Student: The target is a DUF4920 domain-containing protein from Aliidiomarina: MRTSLITTLLFALTVFVTSAQANNSNGLSFGETIPNIETTSLETFFENPESYIGKNILIEGVVTNSCERMGCWMSLKTTADHELFRIKVNDGEMVFPIAARGKTAWAYGAIETVELAPEEGSENPRTLFQLRPTGVRVAGE

The starting antibody Fv is: VH: QVQLVQSGAEVKKPGASVKVSCKASGYTFTNQPIHWVRQAPGQRPEWMGWIGTVFDMTKYSQKFQDRVNLTRDTSASTVFMELINLRFEDTAIYYCIRPFRRFPWGQGTLVTVSS VL: EIVLTQSPLSLPVTLGQPASISCRSSQDLLDDDDEDVLNWFQQRPGQSPRRLIYKASERDSGVPDRFSGSGSGTDFTLRISRVEAEDIGVYYCMQLRHFPFTFGQGTRLEIK

Structure prediction before any mutation:
Amino acid sequence: MRTSLITTLLFALTVFVTSAQANNSNGLSFGETIPNIETTSLETFFENPESYIGKNILIEGVVTNSCERMGCWMSLKTTADHELFRIKVNDGEMVFPIAARGKTAWAYGAIETVELAPEEGSENPRTLFQLRPTGVRVAGE
Amino acid sequence: QVQLVQSGAEVKKPGASVKVSCKASGYTFTNQPIHWVRQAPGQRPEWMGWIGTVFDMTKYSQKFQDRVNLTRDTSASTVFMELINLRFEDTAIYYCIRPFRRFPWGQGTLVTVSS
Amino acid sequence: EIVLTQSPLSLPVTLGQPASISCRSSQDLLDDDDEDVLNWFQQRPGQSPRRLIYKASERDSGVPDRFSGSGSGTDFTLRISRVEAEDIGVYYCMQLRHFPFTFGQGTRLEIK
Repeated sequence: MRTSLITTLLFALTVFVTSAQANNSNGLSFGETIPNIETTSLETFFENPESYIGKNILIEGVVTNSCERMGCWMSLKTTADHELFRIKVNDGEMVFPIAARGKTAWAYGAIETVELAPEEGSENPRTLFQLRPTGVRVAGE
Repeated sequence: QVQLVQSGAEVKKPGASVKVSCKASGYTFTNQPIHWVRQAPGQRPEWMGWIGTVFDMTKYSQKFQDRVNLTRDTSASTVFMELINLRFEDTAIYYCIRPFRRFPWGQGTLVTVSS
Repeated sequence: EIVLTQSPLSLPVTLGQPASISCRSSQDLLDDDDEDVLNWFQQRPGQSPRRLIYKASERDSGVPDRFSGSGSGTDFTLRISRVEAEDIGVYYCMQLRHFPFTFGQGTRLEIK
């Protein structure tokens, strides 16, 4: 009876193969090939976002808005209004189309922060989290 | 390794046009702009414009917008720069650039305009 | 359009000595995130340019650590801590903040 419980622990390995969708040729690709690694949801990210600063992760989220000037960023949907996240490149490095809004995106890269001025009537600074990608994919229609 | 390989040198007469190709290899040809820059002898480089490699998205320098046309053949991983109504001052080395990661430049294409 | 002014235009140096190249912009180069969109390029004789520095201070992959960038806003500096023979060439700053993208005049680095 004691030895049968060890075999139950092997199920943990089956949970972690989830990144194949990020490298699907179906849709729009930007930059380099995304590694075949576990995705991080924005819900999980915002449980402890400071722990990810400077680390490479694969984020999955729904595009809510994008830069109209040069297409150099896309914001992602979060669960709370104070949770701010975007995928950001320098002008001319990648160009994210307005058509990406409302679609799922995957982005692999390093997390960094931008401090924003407080909203009117608040003293609380706001932190914008952003991912500097090496690769991005946006789902097709 | 990302590489940008351009077409060979060209000699043209004033009033003619030139079309320079830039073939990309070492990466998936994605929606990532290719930029064009020229460098006349003894002069600083001059940015001419960029083109998206998957979508028809282009941006031109105002100086060149009436004479330059950027196009692409995505299936061949190639972009093209066409400059029309050539003048003597268009004599330059023309470079394609991918401004991402290592920021590779093509090897350059010398276009000489002479009568 | 943004004018980038480099100084000096010609820089003779002794091997093993430091060198500094200045780039001044006619407008600040900070983007909406307060990041400087300025690059430094090296063009060796007969070769295409290669990027040394991006974001004013970030060294590109494979660039020797004797190269460094500093400055913000309108005033930028490229430094070589110990000049080597392979450093001969022309150095350009380039801004990617405002259309049209522009380059400095170049600084020709020569060995005395």

Tutor: All the structures and outcomes here are computed predictions about the interface, not measurements.

Student: Numbering sequentially along the heavy (H:) and light (L:) chains, with target residues unprefixed, which way does predicted binding move with asparagine in place of L:Asp31?

Tutor: Upward, in the prediction, so this mutant becomes the template. This CDR-L1 position gives up its salt bridge to Lys88 and only brushes Lys88 and Asp91. L:Glu35 takes over the bridge, so the aspartate's charge may be dispensable.

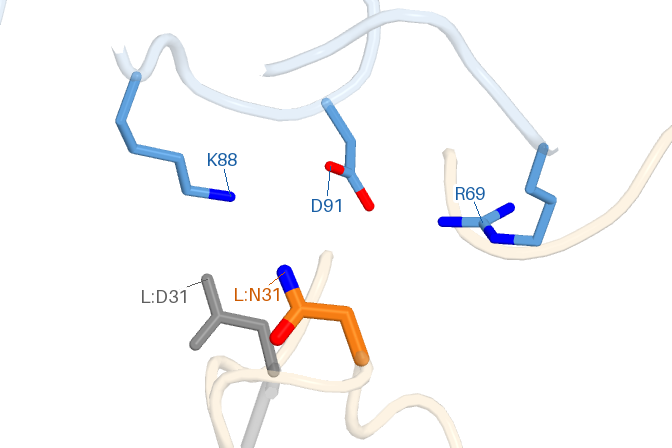
Asparagine (orange) in place of L:Asp31 (gray), with target Arg69, Lys88 and Asp91 (blue). In every panel, a dashed line is a polar contact in that particular model; some don't hold up in repeat predictions, and the text doesn't count them.

Student: Which is predicted to bind more strongly, the template or a mutant with glycine in place of H:Pro99, tryptophan in place of H:Phe100, threonine in place of L:Asn31 and isoleucine in place of L:Leu96?

Tutor: The template, by a wide predicted margin. The mutant cannot be placed reliably on the target. Tryptophan might overfill H:Phe100's site among Gly31, Met94 and Thr134, but no mutation is isolated.

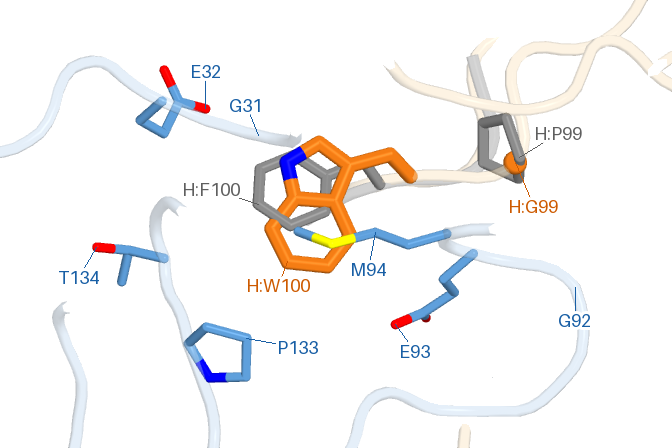
Tryptophan at H:100 and glycine at H:99, with target Gly92, Met94 and Thr134.

Student: Do leucines in place of H:Gly52 and H:Phe55, glutamate in place of L:Asp32 and tyrosine in place of L:Phe99 make a better binder?

Tutor: Yes, they are predicted to, and all four enter the template. H:Leu52 reaches Val95 and H:Leu55 meets Leu28 and Pro97, where their predecessors make no lasting contact. L:Glu32 grazes Arg69, and L:Tyr99 keeps the Met70 contact. The added hydrophobic packing from CDR-H2 plausibly contributes.

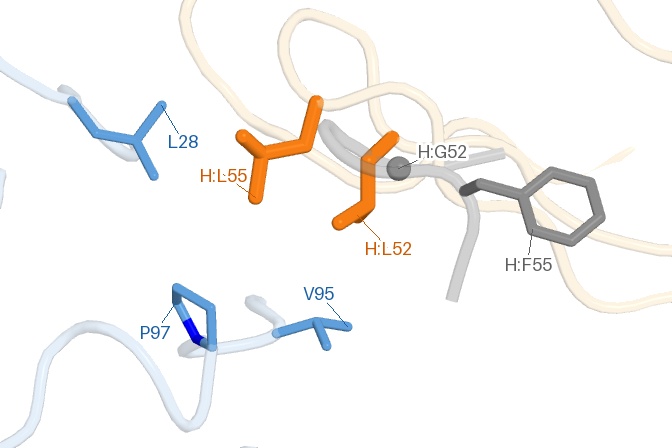
Leucines at H:52 and H:55 by target Leu28, Val95 and Pro97, with the old binder laid onto the new pose.

Student: How does modelled binding shift with isoleucine in place of H:Thr30 and leucine in place of L:Tyr54?

Tutor: No real shift is predicted, so the template stays. Isoleucine still lies against Ser29, Phe30 and Gly31, without threonine's hydrogen bond. Leucine scarcely reaches Asn90, but L:Lys55 gains a hydrogen bond there, perhaps compensating.

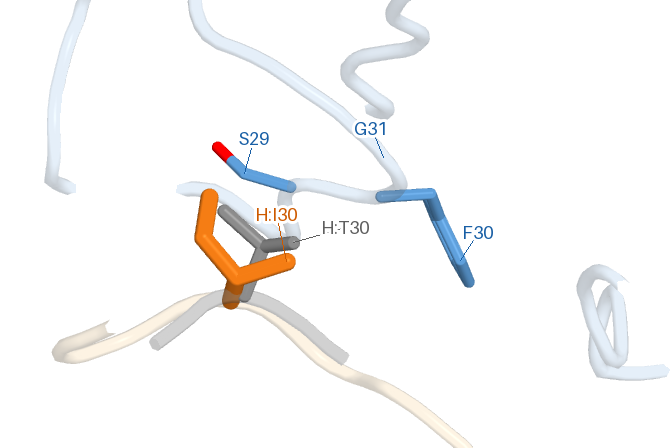
Isoleucine at H:30, with target Ser29, Phe30 and Gly31.

Student: How does glycine in place of H:Tyr27, with serine in place of L:Glu32, rank against the template?

Tutor: The template is expected to bind more strongly. Glycine loses tyrosine's packing against Gly31 and Glu32 and its hydrogen bond to the Gly31 backbone. Serine loses a faint Arg69 contact. Either loss could matter.

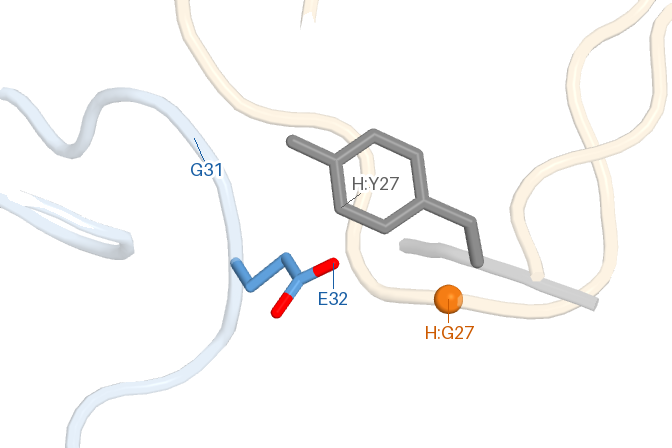
Glycine at H:27, with target Gly31 and Glu32.

Student: Is the binder better with tyrosine in place of H:Phe100 and glycine in place of L:Tyr54?

Tutor: No, it is predicted to be far worse. The new tyrosine hydrogen-bonds to the Thr134 backbone, but H:Tyr27 and H:Gln32 lose their bonds to the target backbone, and glycine abandons Asn90. Accommodating the hydroxyl may disturb the neighboring loop.

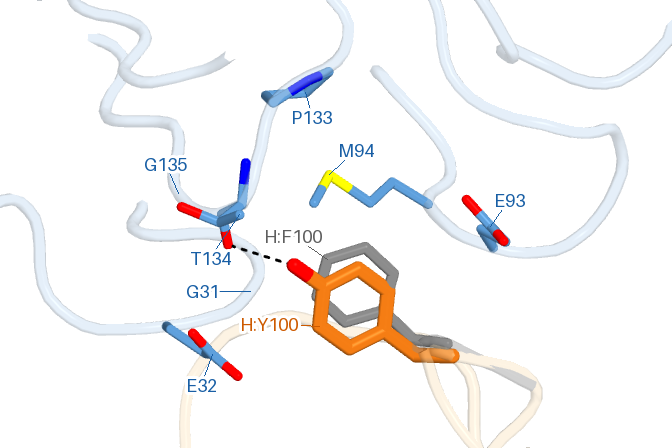
Tyrosine at H:100, with target Gly31, Met94 and Thr134.

Student: Where does computed binding go with methionines in place of H:Tyr27 and L:Glu32, serine in place of H:Phe100 and phenylalanine in place of L:Leu96?

Tutor: Sharply downward in the prediction, with no trustworthy bound arrangement. Removing two aromatic rings that rest against Gly31 is a possible cause, though the four mutations cannot be separated.

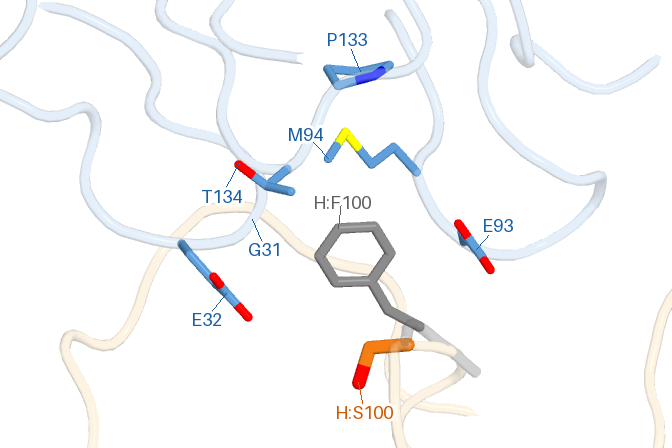
Serine at H:100, with target Gly31, Met94 and Thr134.

Student: Which is expected to be stronger, the template or a mutant with phenylalanine in place of H:Gln32 and leucine in place of H:Pro33?

Tutor: The mutant is modelled as stronger and becomes the template. Phenylalanine keeps the Gly31 contact without glutamine's hydrogen bonds. Leucine trades proline's Glu93 contact for Met94 and Val95, likely better partners for a nonpolar side chain. H:Asn31 also gains hydrogen bonds to the Gly31 backbone.

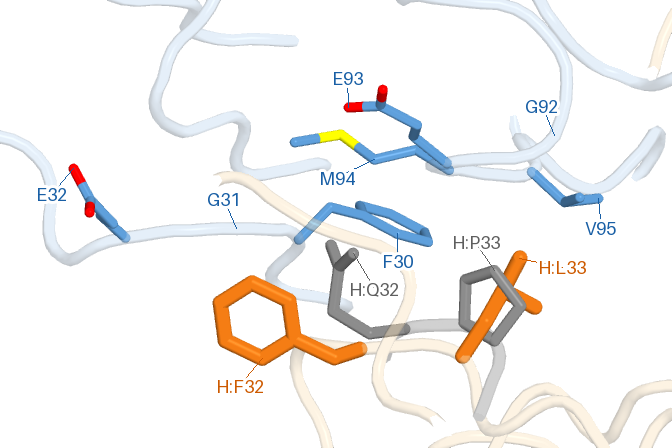
Phenylalanine at H:32 and leucine at H:33, with target Gly31, Met94 and Val95.

Student: Do asparagine in place of H:Phe100 and leucine in place of L:Tyr99 improve the binder?

Tutor: No, predicted binding weakens. Asparagine meets only Glu93, whereas phenylalanine covers Glu32, Met94 and Thr134. Leucine merely skims Met70, which tyrosine leans on. Both target methionines thus lose cover, which may explain the decline.

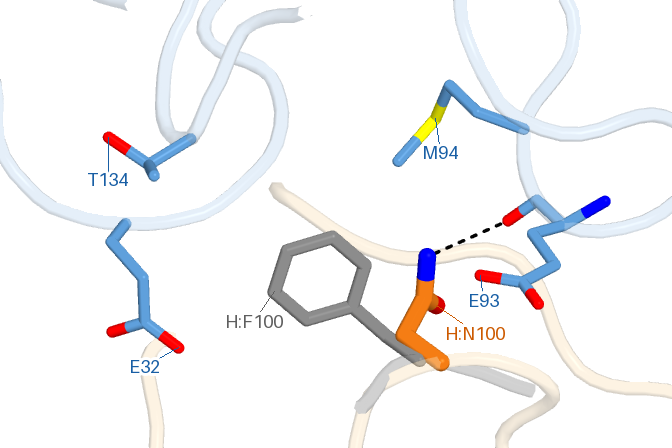
Asparagine at H:100, with target Glu93, Met94 and Thr134.

Student: What happens to modelled binding with threonine in place of H:Asn31 and glycine in place of H:Leu52?

Tutor: It is predicted to deteriorate greatly, and no dependable pose emerges. In the template both residues contact Phe30, and H:Asn31 hydrogen-bonds to Gly31, so the pair may anchor this stretch of the target.

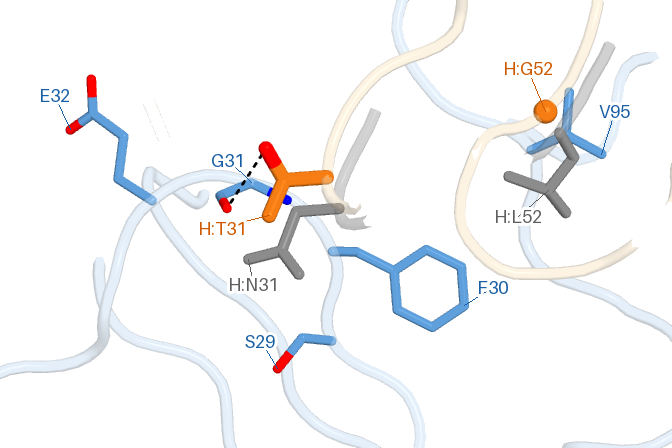
Threonine at H:31 and glycine at H:52, with target Ser29, Phe30 and Gly31.

Student: How does the template compare with tyrosine in place of H:Phe32, serine in place of H:Leu33, phenylalanine in place of H:Leu52 and isoleucine in place of H:Pro99?

Tutor: The template's computed binding is far stronger. Tyrosine leaves Gly31, serine gives up Met94, phenylalanine leaves Phe30, and isoleucine hardly reaches Glu93. H:Arg101 also loses its salt bridge to Glu32, so the damage looks widely shared.

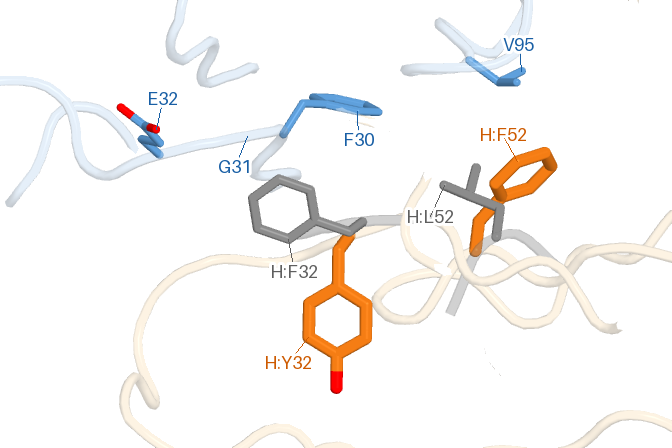
Tyrosine at H:32 and phenylalanine at H:52, with target Phe30, Gly31 and Val95.

Student: Is it a better binder with isoleucine in place of H:Leu55, methionine in place of H:Pro99, glycine in place of L:Asp34 and glutamine in place of L:His98?

Tutor: No, it is predicted to be about the same, and the template stays. Isoleucine preserves the packing against Leu28 and Pro97, while the other new residues touch the target lightly or not at all.

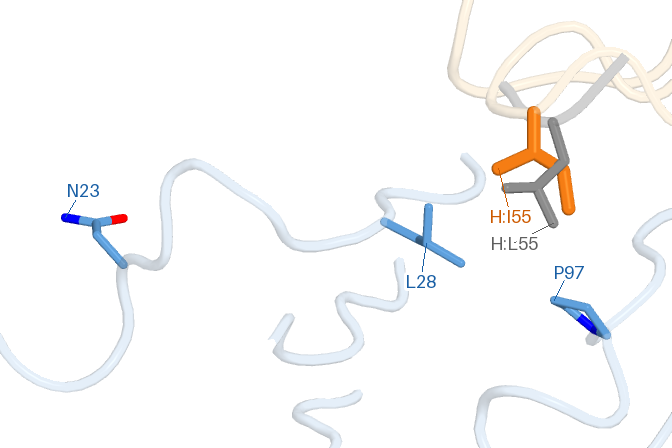
Isoleucine at H:55, with target Leu28 and Pro97.

Student: Which direction does predicted binding take with leucine in place of H:Pro99, isoleucine in place of L:Val37, lysine in place of L:Leu96 and methionine in place of L:Tyr99?

Tutor: Downward, as modelled. Lysine hydrogen-bonds to the Asp91 backbone and methionine still meets Met70, but the replaced residues' packing against Asp91, Gly92 and Glu93 fades. One hydrogen bond may not repay a looser fit around that loop.

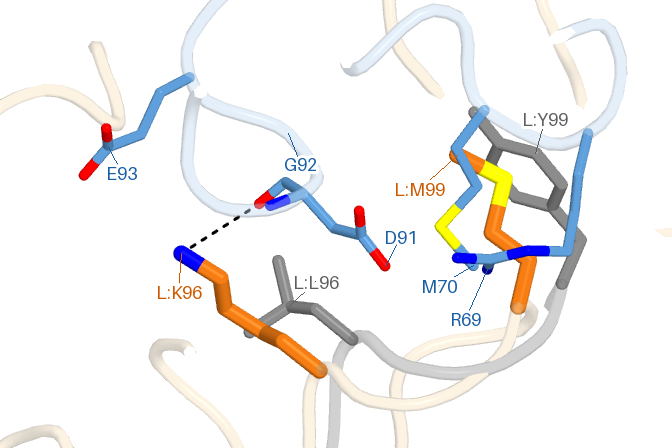
Lysine at L:96 and methionine at L:99, with target Met70, Asp91 and Gly92.

Student: Which is expected to bind better, the template or a mutant with proline in place of H:Arg101 and valine in place of H:Phe103?

Tutor: Neither; the predictions look equivalent, so the template stays. Proline rests against Glu32 instead of forming a salt bridge, and valine loses the Glu93 contact. Neither original interaction seems essential.

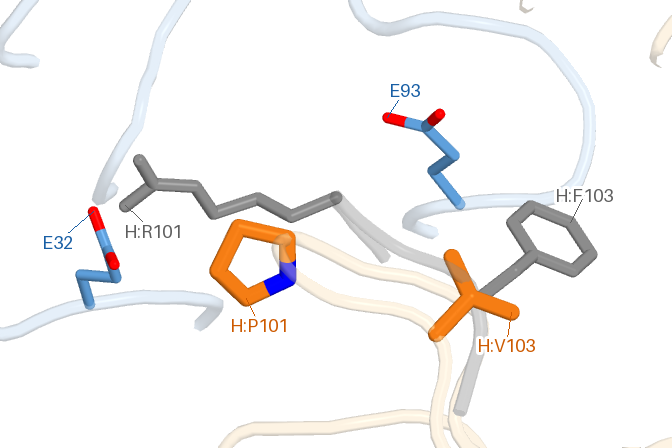
Proline at H:101 and valine at H:103, with target Glu32 and Glu93.

Student: Does threonine in place of H:Phe100 make a better binder?

Tutor: No, a worse one by prediction. Threonine only grazes Glu93, losing the ring's contacts with Glu32, Met94 and Thr134, and H:Asn31 loses contacts with Phe30 and Gly31. This mutant isolates H:100 and suggests that the ring also helps seat CDR-H1.

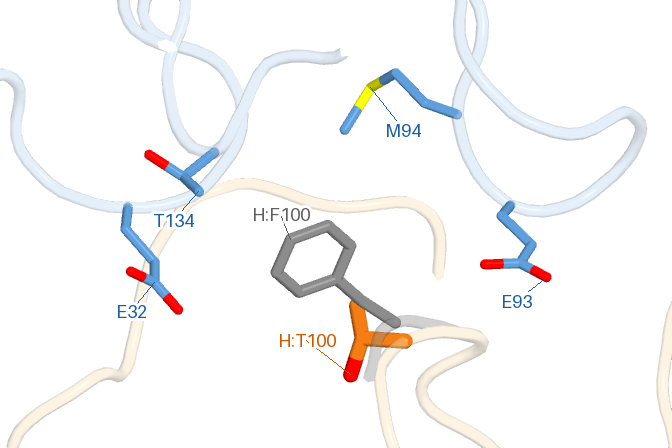
Threonine at H:100, with target Glu32, Met94 and Thr134.

Student: How does computed binding change with isoleucines in place of H:Thr53 and L:Asp33?

Tutor: Predicted binding improves, and both join the template. H:53 has no stable contact before or after. L:Ile33 trades salt bridges with Arg86 and Lys88 for packing against Lys88 and Val114, while L:Glu32 picks up both bridges. The binder seems to gain nonpolar contact without sacrificing charge pairing.

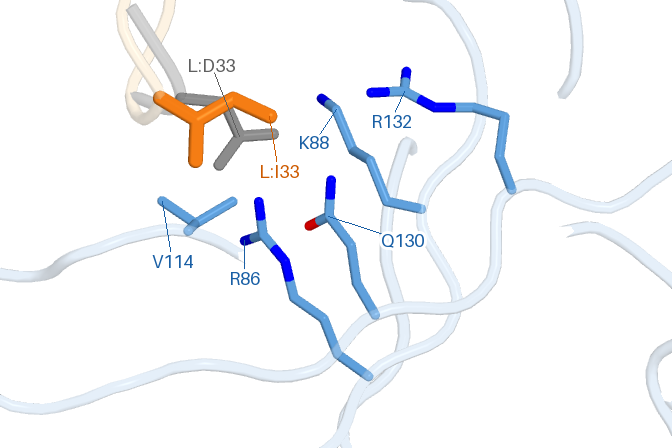
Isoleucine at L:33, with target Arg86, Lys88 and Val114.

Student: How does phenylalanine in place of H:Leu55, with glycine in place of H:Pro99, rank against this template?

Tutor: Their predicted binding is about equal, so neither mutation is kept. Phenylalanine adds Ala99 to the Leu28 and Pro97 contacts, but glycine loosens the Glu93 contact and H:Leu33 loses Met94. Gains and losses may cancel.

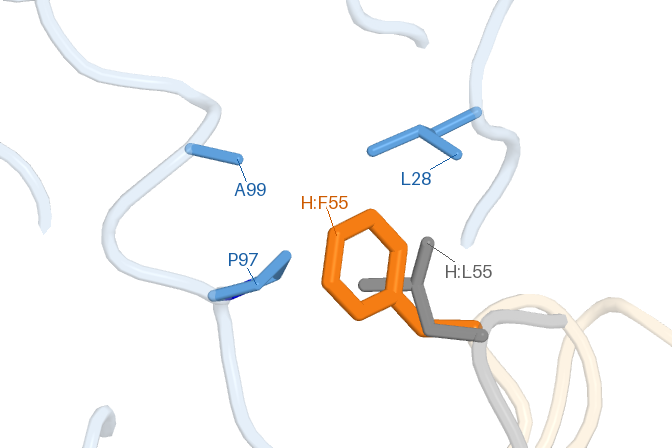
Phenylalanine at H:55, with target Leu28, Pro97 and Ala99.

Student: Which design is best overall?

Tutor: The template that gains H:Ile53 and L:Ile33. It has a confidently modelled interface and is predicted to bind far better than the start: VH: QVQLVQSGAEVKKPGASVKVSCKASGYTFTNFLIHWVRQAPGQRPEWMGWILIVLDMTKYSQKFQDRVNLTRDTSASTVFMELINLRFEDTAIYYCIRPFRRFPWGQGTLVTVSS VL: EIVLTQSPLSLPVTLGQPASISCRSSQDLLNEIDEDVLNWFQQRPGQSPRRLIYKASERDSGVPDRFSGSGSGTDFTLRISRVEAEDIGVYYCMQLRHYPFTFGQGTRLEIK

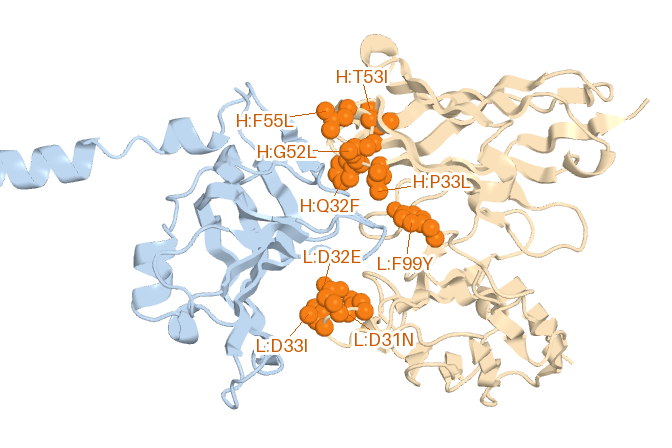
The final complex, with the target pale blue, the binder pale orange and side chains that differ from the start as orange spheres.

Student: What does this target want from a binder?

Tutor: The predictions favor phenylalanine at H:100, against Met94 and Thr134. Every mutant replacing it fares worse, though only threonine is tried alone. Around it they favor nonpolar packing: H:Phe32 on Gly31, H:Leu33 on Met94 and Val95, H:Leu52 on Phe30, and a hydrophobic H:55 on Leu28 and Pro97, with H:Asn31 hydrogen-bonding to the Gly31 backbone.

On the light chain they favor neutral asparagine at L:31 beside Asp91, glutamate at L:32 for Arg86 and Lys88, isoleucine at L:33 on Val114, and an aromatic L:99 on Met70. Most of these preferences are inferred from combined mutations. H:99, H:101 and H:103 appear more tolerant. The predictions discourage small or polar replacements for the main packing residues, and a looser fit around Asp91 and Gly92.